# Exploring substitutions in a minibinder for pyridoxamine 5'-phosphate oxidase

The target is pyridoxamine 5'-phosphate oxidase from Pseudomonas.

Target sequence: MTPRPIEQFHHWWNEVKSTHALEHPGAMCVSTTDENGFPNARFVDLKSVDEEGFVFCTFLDSQKGNELQHNPKVALTFWWERPGYQVRVKGISSPVAKEKAEVYWQSRSRSAQLTTISCQQSQPLSSKQEMLEKFQNMKKAVGDNPIHKPENWGAFIVRPVTIEFLTFRESRLHLRECYTETPKGWEKKLLQP

Starting binder: EERILWIRVVETDNGIVVVAVFDENDSAKFYEFPESDLTDEEKEEIAELQKKYRGQDSDDFFQ

Structure prediction before any mutation:
């Protein structure tokens, strides 16, 4: 039986976190496709990962949010320069149920929640001063009250169909281990660098 | 067995109690219970588990 790639991911993920060599080891590049077929890419933070997939939170009406709702095919890329790993995921995204999205919201600090409700991600901004004023006005308006999850904030889960683990080598003969989902489970292949 | 890092309990508007358990692998397990199916004792036990595993997820740096 081919080992499950999510177990390999957890092994590398725990190694990367335990070394503390990277400031943002959970940063992953999410590549989405617009209506004209152009790719767009940006970093987001990995929030959870298990056999169901890779979860990240975002504004559902941001560029990436709108694109994923239109085309759920997505790529995720992790770069862990120390200890020299790259992970590439090809997958299908789907929205996380509101009940589960609320859990991720409640786990955020109040400061992060305040920043989230103060802005309309991807919308034009006339100045940096406008941004600061929006933040201060929202902070004053909420006072000490609970900050509720906005309807346009949620999460996506990416179910992997392919996961590739790349181990960098000083020789440049990098080890590429590609797992592809099939009806019978995962198949593992080695790829040339 | 993976070590539990934190537990979060959320009661939804539709009367569902969601218990989320996060472990050291950043794996999340979600358990959903209709509130009507929970006794007062069970609700208290769930609340105590959340207190025991209060922990805090890290905030997003990117968005």
């Amino acid at each position: 039986m081919t080992p499950r790639p999510i177990e390999q991911f957890h092994h590398w993920w725990n190694e990367v976190k335990s070394t503390h060599a990277l400031e943002h080891p959970g940063a992953m590049c999410v590549s989405t496709t617009d209506e004209n077929g152009f790719p767009n890419a940006r970093f987001v933070d990995l929030k959870s990962v298990d056999e169901e997939g890779f979860v990240f939170c975002t504004f559902l009406d941001s560029q990436k949010g709108n694109e994923l709702q239109h085309n759920p095919k997505v790529a995720l890329t992790f770069w862990w320069e120390r200890p020299g790993y790259q992970v590439r995921v090809k997958g299908i995204s789907s929205p996380v149920a509101k009940e589960k999205a609320e859990v991720y919201w409640q786990s955020r600090s109040r400061s992060a929640q305040l920043t989230t409700i103060s802005c309309q991600q991807s919308q034009p901004l006339s100045s940096k001063q406008e941004m600061l004023e929006k933040f201060q006005n929202m902070k004053k308006a909420v006072g000490d009250n609970p900050i509720h999850k906005p309807e346009n904030w949620g999460a996506f889960i990416v179910r992997p169909v392919t996961i590739e683990f790349l181990t960098f080598r000083e020789s440049r003969l990098h080890l590429r281990e590609c797992y592809t989902e099939t009806p019978k489970g995962w198949e593992k292949k080695l790829l040339q660098p | 067995e993976e070590r539990i890092l934190w537990i979060r309990v959320v009661e939804t508007d539709n009367g569902i109690v969601v218990v989320a358990v996060f472990d050291e692998n950043d794996s999340a397990k979600f358990y959903e219970f209709p509130e009507s199916d929970l006794t007062d004792e069970e609700k208290e036990e769930i609340a105590e588990l959340q207190k025991k595993y209060r922990g805090q997820d890290s905030d997003d740096f990117f968005q």

All structures and effects described here are computed predictions, and none has been measured in the laboratory.

## Phe30Arg, Asp59Val, Asp60Glu, Phe61Arg

The first mutant gives the binder arginine in place of Phe30 and Phe61, valine in place of Asp59 and glutamate in place of Asp60. Phe30 lies against the target's Lys100, Val103 and Tyr104. In the binder's tail, Asp59 hydrogen-bonds to target Ser109, Asp60 pairs with target Lys47 and Arg108, and Phe61 meets target His24 and Asp45.

Predicted affinity falls sharply, and no reliable pose emerges. Arginine probably suits the largely nonpolar patch under Phe30 poorly, though any of the substitutions could contribute.

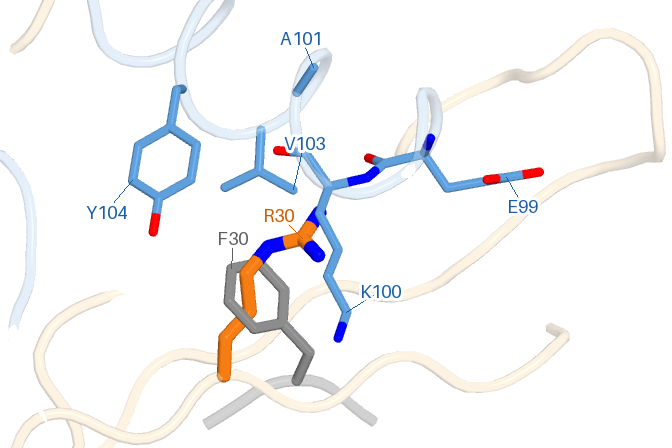
Phe30Arg near target Lys100, Val103 and Tyr104, with the old side chain gray, the new one orange and target residues blue. The close-ups each come from a single predicted structure, whose polar contacts are dashed; only those that persist from model to model count as bonds in the text.

## Val21Ile, Asp23Thr, Asp59Asn, Gln63Asn

Isoleucine goes in place of Val21 and threonine in place of Asp23, strand residues without lasting target contacts. Asparagine replaces both Asp59, the partner of target Ser109, and Gln63, which has a backbone hydrogen bond to target Lys64.

This mutant ranks worse than the start. Its placement is uncertain, and the old contacts offer no clear explanation.

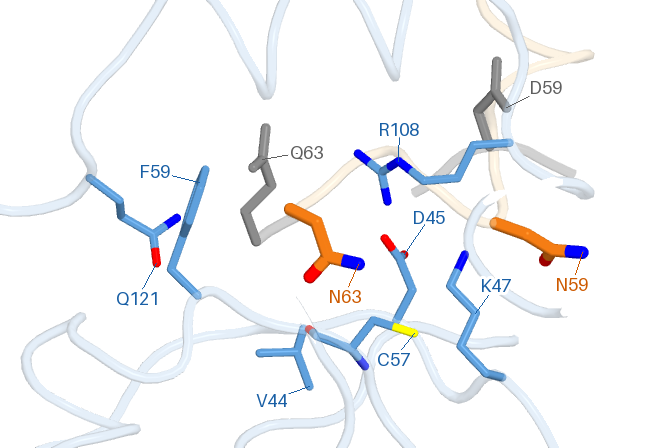
Gln63Asn and Asp59Asn, with target Asp45, Lys47, Arg108 and Gln121.

## Asp26Glu, Ala28Lys, Phe30Leu, Gln56Phe

Here the binder has glutamate in place of Asp26, lysine for Ala28, leucine for Phe30 and phenylalanine for Gln56. Asp26 hydrogen-bonds to target Trp13, forms a salt bridge with target Lys17 and pairs backbones with target Val49. Phe30 covers target Val103 and Tyr104, while Ala28 and Gln56 only graze the target.

The modelled interaction gets weaker, with no dependable pose. Glutamate keeps the charge, but its extra length may misalign the bonds that aspartate makes.

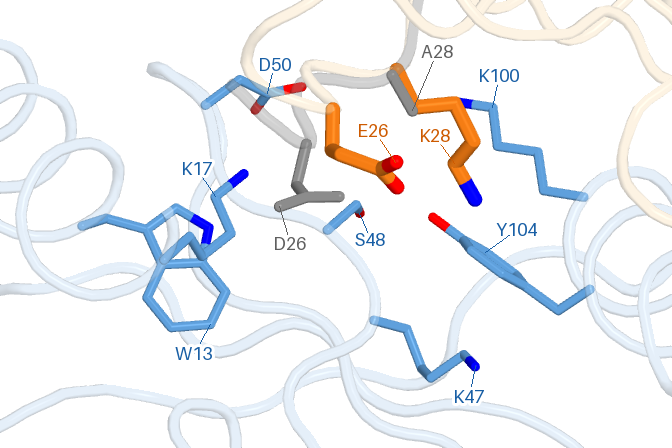
Asp26Glu and Ala28Lys, with target Trp13, Lys17, Ser48 and Asp50.

## Ala20Gly, Asn25Gly, Phe30Leu, Phe62Tyr

This mutant carries glycine in place of Ala20 and Asn25, leucine in place of Phe30 and tyrosine in place of Phe62. Ala20 and Phe30 both touch target Val103, and Asn25 meets target His10 and Asn14. Phe62 nestles among the target's His24, Ala27, Phe43, Val44 and Asp45.

Computed binding drops steeply and the pose is unresolved. Losing the ring at 30 or adding a hydroxyl to the ring at 62 could each spoil the packing.

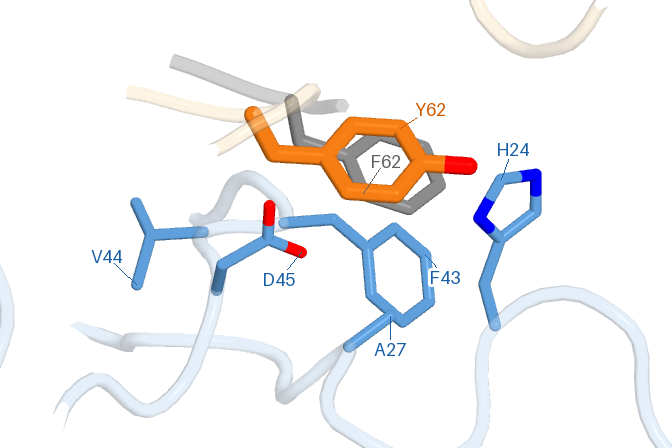
Phe62Tyr, with target His24, Ala27, Phe43, Val44 and Asp45.

## Val18Asp, Glu24Gln, Asp57Glu, Asp59Thr

The substitutions are aspartate in place of Val18, glutamine for Glu24, glutamate for Asp57 and threonine for Asp59. The old residues contact the target's Glu99, Lys17, Lys47 and Ser109, respectively.

The result is a predicted loss, without a trustworthy pose, so the starting design remains the running best. Aspartate at 18 may be repelled by target Glu99.

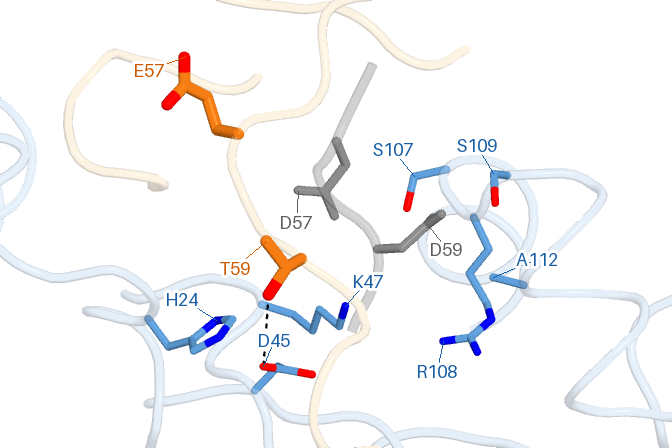
Asp59Thr and Asp57Glu, with target Lys47, Arg108 and Ser109.

## Glu32Phe, Asp59Asn

Phenylalanine goes in place of Glu32, which only brushes target Lys100, and asparagine in place of Asp59, which bonds to the side chain and backbone of target Ser109.

Predicted affinity rises sharply, making this the running best. Phe32 rests on the target's Glu99 and Lys100, Asn59 keeps a bond to target Ser109, and binder Ser27 gains one to the backbone of target Val49. The ring plausibly helps by covering the nonpolar stems of the two charged side chains. Asn59 also appeared in a losing mutant, which points toward Phe32 without isolating it.

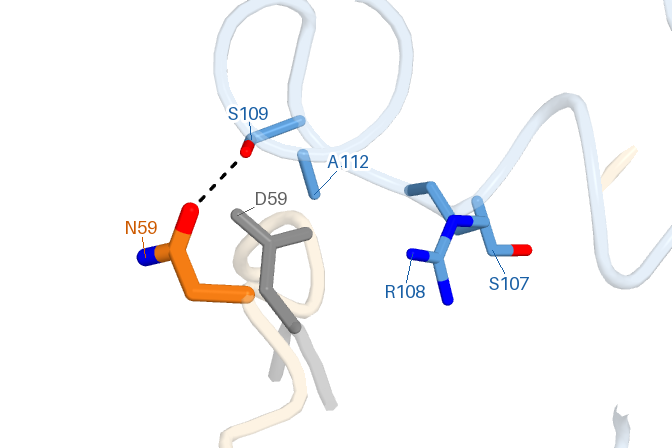
Asp59Asn, with target Ser107, Arg108, Ser109 and Ala112.

## Ala20Asp, Asn25Ser, Asp26Gly, Phe30Met

Next come aspartate in place of Ala20, serine for Asn25, glycine for Asp26 and methionine for Phe30. Ala20 and Phe30 touch target Val103, while Asn25 and Asp26 hold the target helix bearing Trp13, Asn14 and Lys17.

The mutant ranks far worse than the running best and cannot be placed reliably. Glycine cannot make Asp26's side-chain bonds, and a charge beside target Val103 is probably costly.

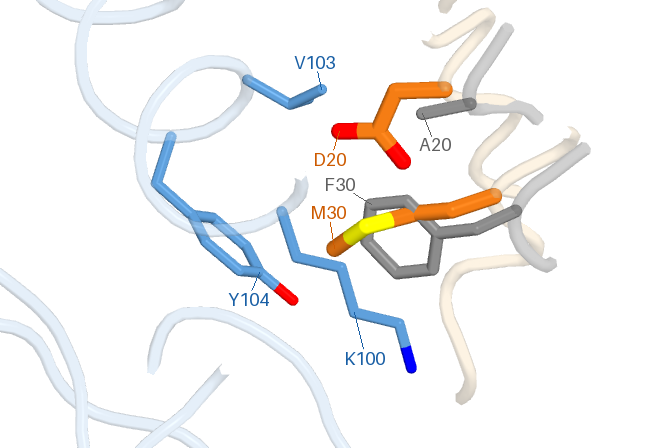
Phe30Met and Ala20Asp, with target Lys100, Val103 and Tyr104.

## Arg8Gln, Val10Ala, Asp26Gln, Phe30Leu

The binder receives glutamine in place of Arg8 and Asp26, alanine in place of Val10 and leucine in place of Phe30. Arg8, Val10 and Phe30 all contact target Val103, and Asp26 pairs with target Lys17.

A large predicted loss follows, leaving the pose in doubt. Smaller side chains likely cover the target helix less well, and neutral glutamine cannot form the salt bridge.

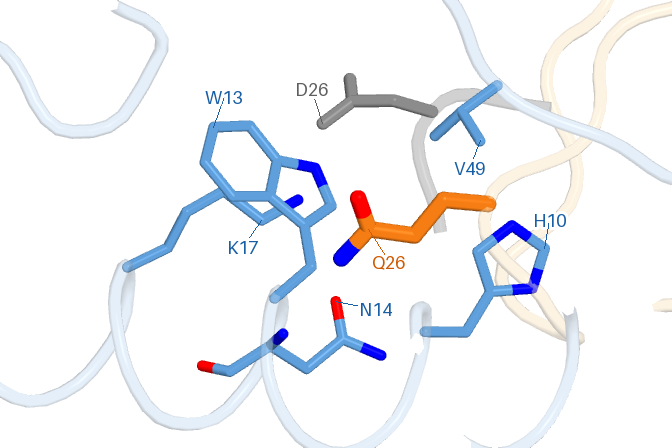
Asp26Gln, with target Trp13, Lys17 and Val49.

## Phe30Glu, Asn59Glu, Phe61Ala, Gln63Glu

This mutant has glutamate in place of Phe30, Asn59 and Gln63, and alanine in place of Phe61. On the target, Phe30 covers Val103 and Tyr104, Asn59 bonds to Ser109, Gln63 now reaches Gln121, and Phe61 meets His24 and Asp45.

The modelled interaction gets much weaker, and no pose is convincing. Both rings are lost, and the tail's added negative charge may sit badly near target Asp45.

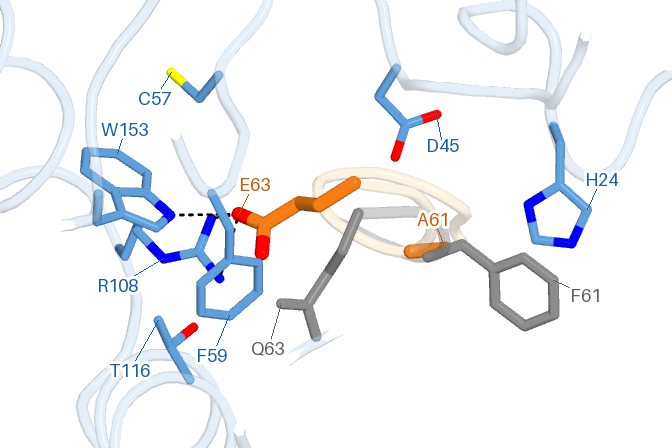
Gln63Glu and Phe61Ala, with target His24, Asp45 and Arg108.

## Arg8Asp, Val18Arg, Asp26Glu, Asp57Ile

Aspartate stands in place of Arg8, arginine replaces Val18, glutamate Asp26 and isoleucine Asp57. Arg8 and Val18 touch target Val103, Asp26 bonds to target Trp13 and Lys17, and Asp57 now leans on target Ser109.

Computed binding goes far down, with no settled pose. Placing a charge at 18, against target Val103, may outweigh any attraction to nearby target Glu99.

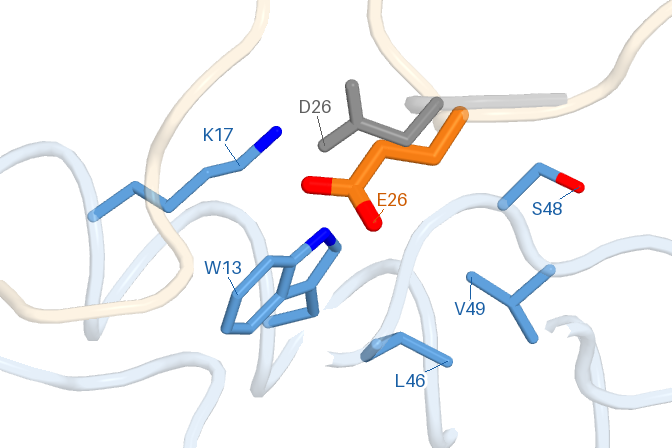
Asp26Glu, with target Trp13, Lys17 and Val49.

## Glu2Pro, Ala28Val, Phe61Pro, Gln63Asn

Proline goes in place of Glu2 and Phe61, valine in place of Ala28 and asparagine in place of Gln63. Glu2 has no lasting target contact, and Ala28 skims the target's Ser48, Asp50 and Tyr104. Phe61 meets target His24 and Asp45, and Gln63 bonds to target Gln121.

This one ranks better and becomes the running best. Val28 makes a backbone hydrogen bond to target Asp50. Pro61 still touches target His24 but loses the bond to target Asp45, Asn63 makes only glancing contacts, and binder Asp60 gives up target Arg108. Valine favors strands and may steady the backbone pairing, although the credit cannot be divided.

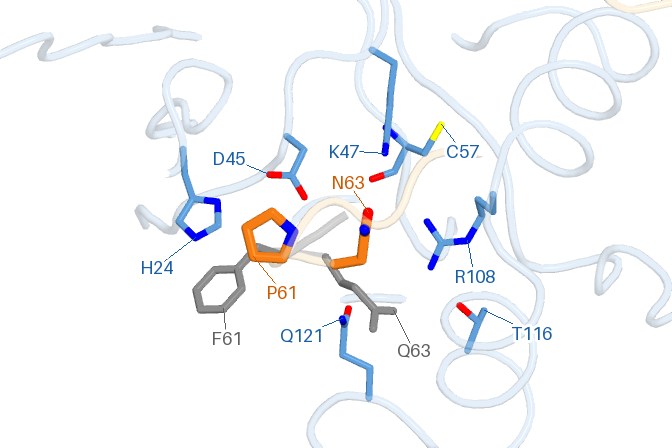
Gln63Asn and Phe61Pro, with target His24, Asp45 and Gln121.

## Asn14Glu, Gly55Lys

Two binder loops change, with glutamate in place of Asn14, which grazes target Glu99, and lysine in place of Gly55, which has no stable target contact.

Predicted affinity falls a long way, and the pose becomes unreliable. The contacts do not explain this; the loop may need glycine's flexibility at 55.

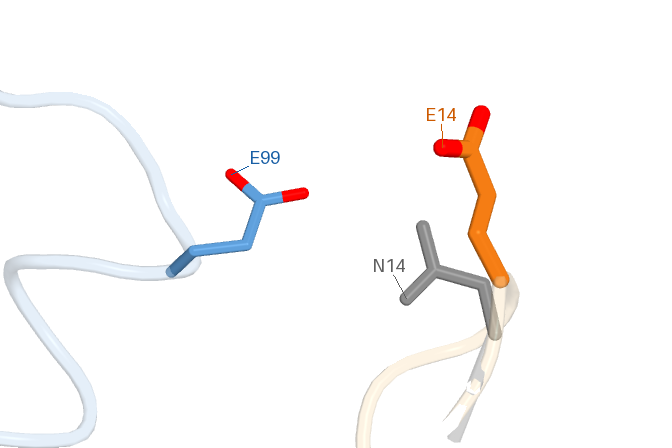
Asn14Glu beside target Glu99.

## Arg8Asn, Asn25Leu, Asp26Glu, Asp60Gln

The mutant brings asparagine in place of Arg8, leucine for Asn25, glutamate for Asp26 and glutamine for Asp60. Arg8 touches target Val103, Asn25 bonds to target Asn14, and the aspartates pair with target Lys17 and Lys47, respectively.

It ranks far worse and lacks a credible pose. Losing the Asn25 hydrogen bond and the Asp60 salt bridge may outweigh relieving the repulsion between Asp60 and target Asp45.

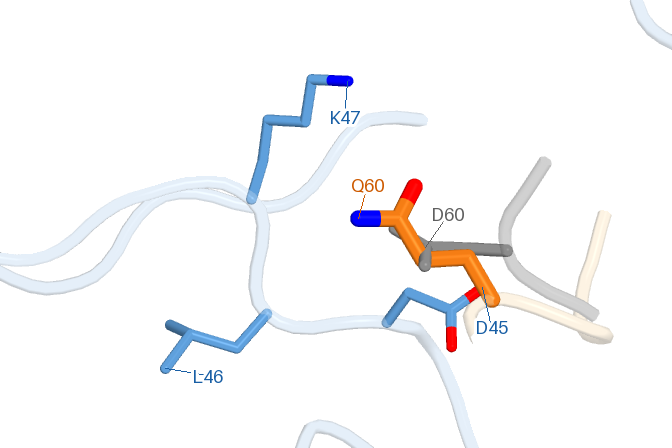
Asp60Gln, with target Asp45, Leu46 and Lys47.

## Val10Gln, Phe62Gly

Glutamine goes in place of Val10, which contacts the target's Glu102, Val103 and Gln106. Glycine goes in place of Phe62, which sits against the target's Ala27, Phe43, Val44 and Asp45.

The predicted loss is large, with no firm pose. Both substitutions remove nonpolar packing, and glycine presumably leaves the ring's niche empty.

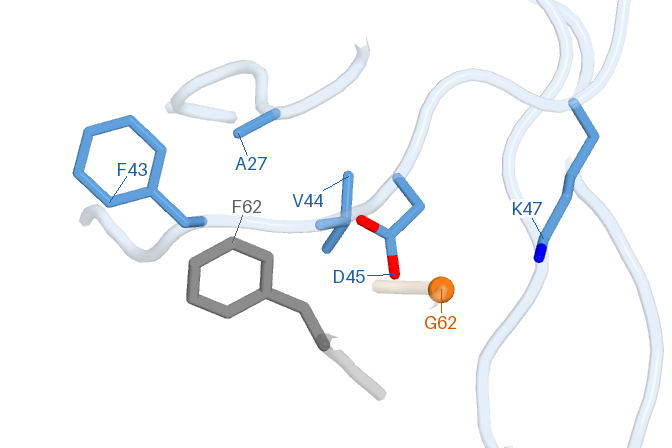
Phe62Gly, with target Ala27, Phe43, Val44 and Asp45.

## Asn14Arg, Ala20Lys, Asp26Glu, Pro61Leu

The binder takes arginine in place of Asn14, lysine for Ala20, glutamate for Asp26 and leucine for Pro61. In that order, the old residues graze target Glu99, touch target Val103, bond to target Trp13 and Lys17, and rest on target His24.

Computed binding goes down heavily, and the placement is doubtful. Lysine may be too bulky at 20, and glutamate at 26 again accompanies a loss.

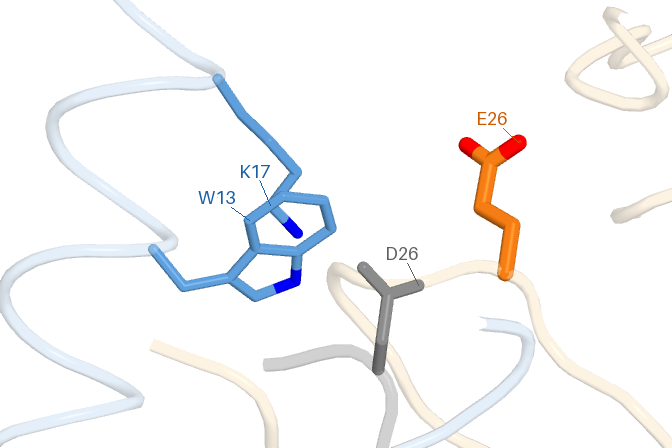
Asp26Glu, with target Trp13 and Lys17.

## Arg8Ile, Phe30Val

This pair puts isoleucine in place of Arg8, which touches target Val103, and valine in place of Phe30, which spans target Lys100, Val103 and Tyr104.

The modelled interaction weakens greatly and yields no secure pose. Valine is probably too small to cover that patch, consistent with the losses accompanying every other replacement of Phe30.

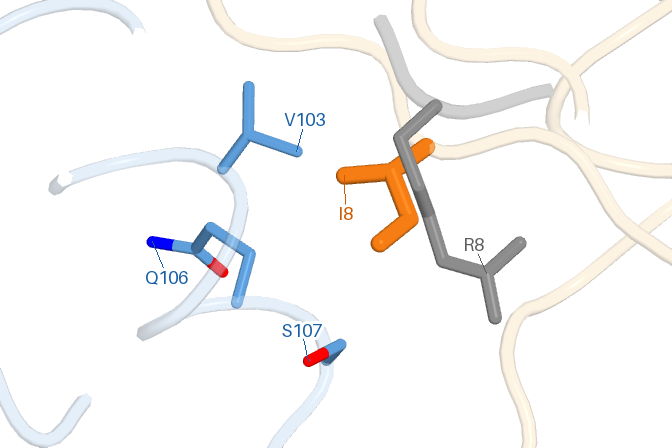
Arg8Ile, with target Val103, Gln106 and Ser107.

## Leu5Lys, Arg8Ile, Asn14Glu, Ala20Gly

The binder has lysine in place of Leu5, isoleucine for Arg8, glutamate for Asn14 and glycine for Ala20. Leu5 makes no persistent target contact, Arg8 and Ala20 touch target Val103, and Asn14 grazes target Glu99.

Predicted affinity rises, and all four are kept. Ile8 spreads over the target's Val103, Gln106 and Ser107, and Glu14 forms a salt bridge with target Lys98. Gly20 scarcely reaches the target, Lys5 stays clear, and binder Ser58 loses its hydrogen bonds to the target. The added packing and charge pair plausibly drive the gain. Ile8, Glu14 and Gly20 each appeared in losing mutants, suggesting that accompanying substitutions, such as Val30 and Lys55, caused those losses.

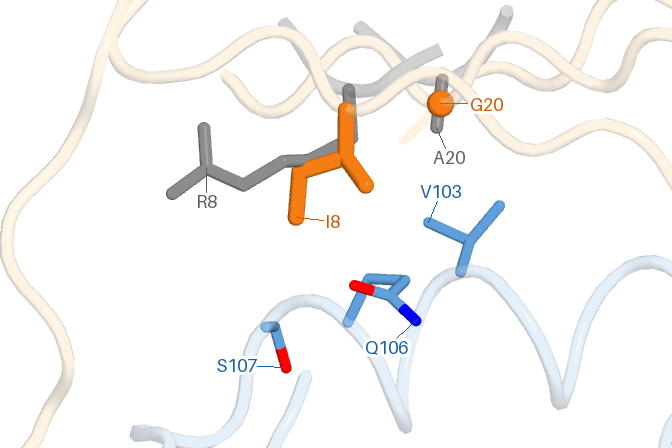
Arg8Ile and Ala20Gly, with target Val103, Gln106 and Ser107.

## What the predictions favor

The last mutant is the overall best, ranking far better than the start with a confidently modelled interface. It carries Pro2, Lys5, Ile8, Glu14, Gly20, Val28, Phe32, Asn59, Pro61 and Asn63.

Final binder: EPRIKWIIVVETDEGIVVVGVFDENDSVKFYFFPESDLTDEEKEEIAELQKKYRGQDSNDPFN

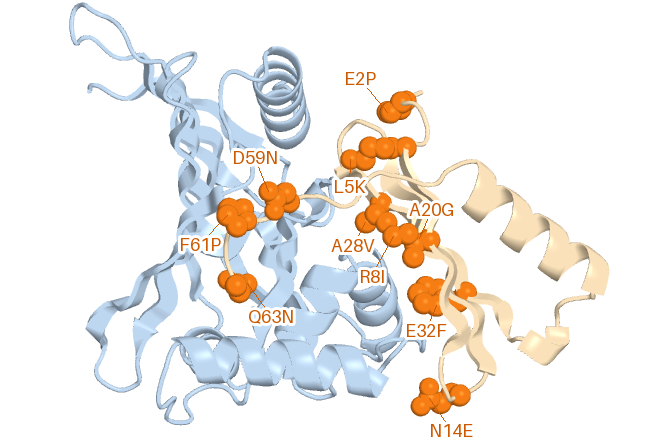
The final complex, with the target pale blue, the binder pale orange and side chains that differ from the start as orange spheres.

The predictions favor a nonpolar binder face over the target helix around Val103: branched side chains at 8, 10 and 18, a small residue at 20, and aromatic rings at 6, 22, 30 and 32. At its edge, binder Glu14 complements target Lys98.

They also favor short polar residues at binder positions 25 to 27, especially aspartate at 26 for target Trp13 and Lys17, with backbone bonds to target Val49 and Asp50. In the tail, binder Asp60 pairs with target Lys47, and Phe62 packs beside target Ala27 and Phe43.

The substitutions to avoid are those that replace binder Phe30, Asp26 or Phe62, put charge at 18 or 20, or remove Gly55. These came only in combinations, so each warning is an inference, best supported for Phe30 and Asp26.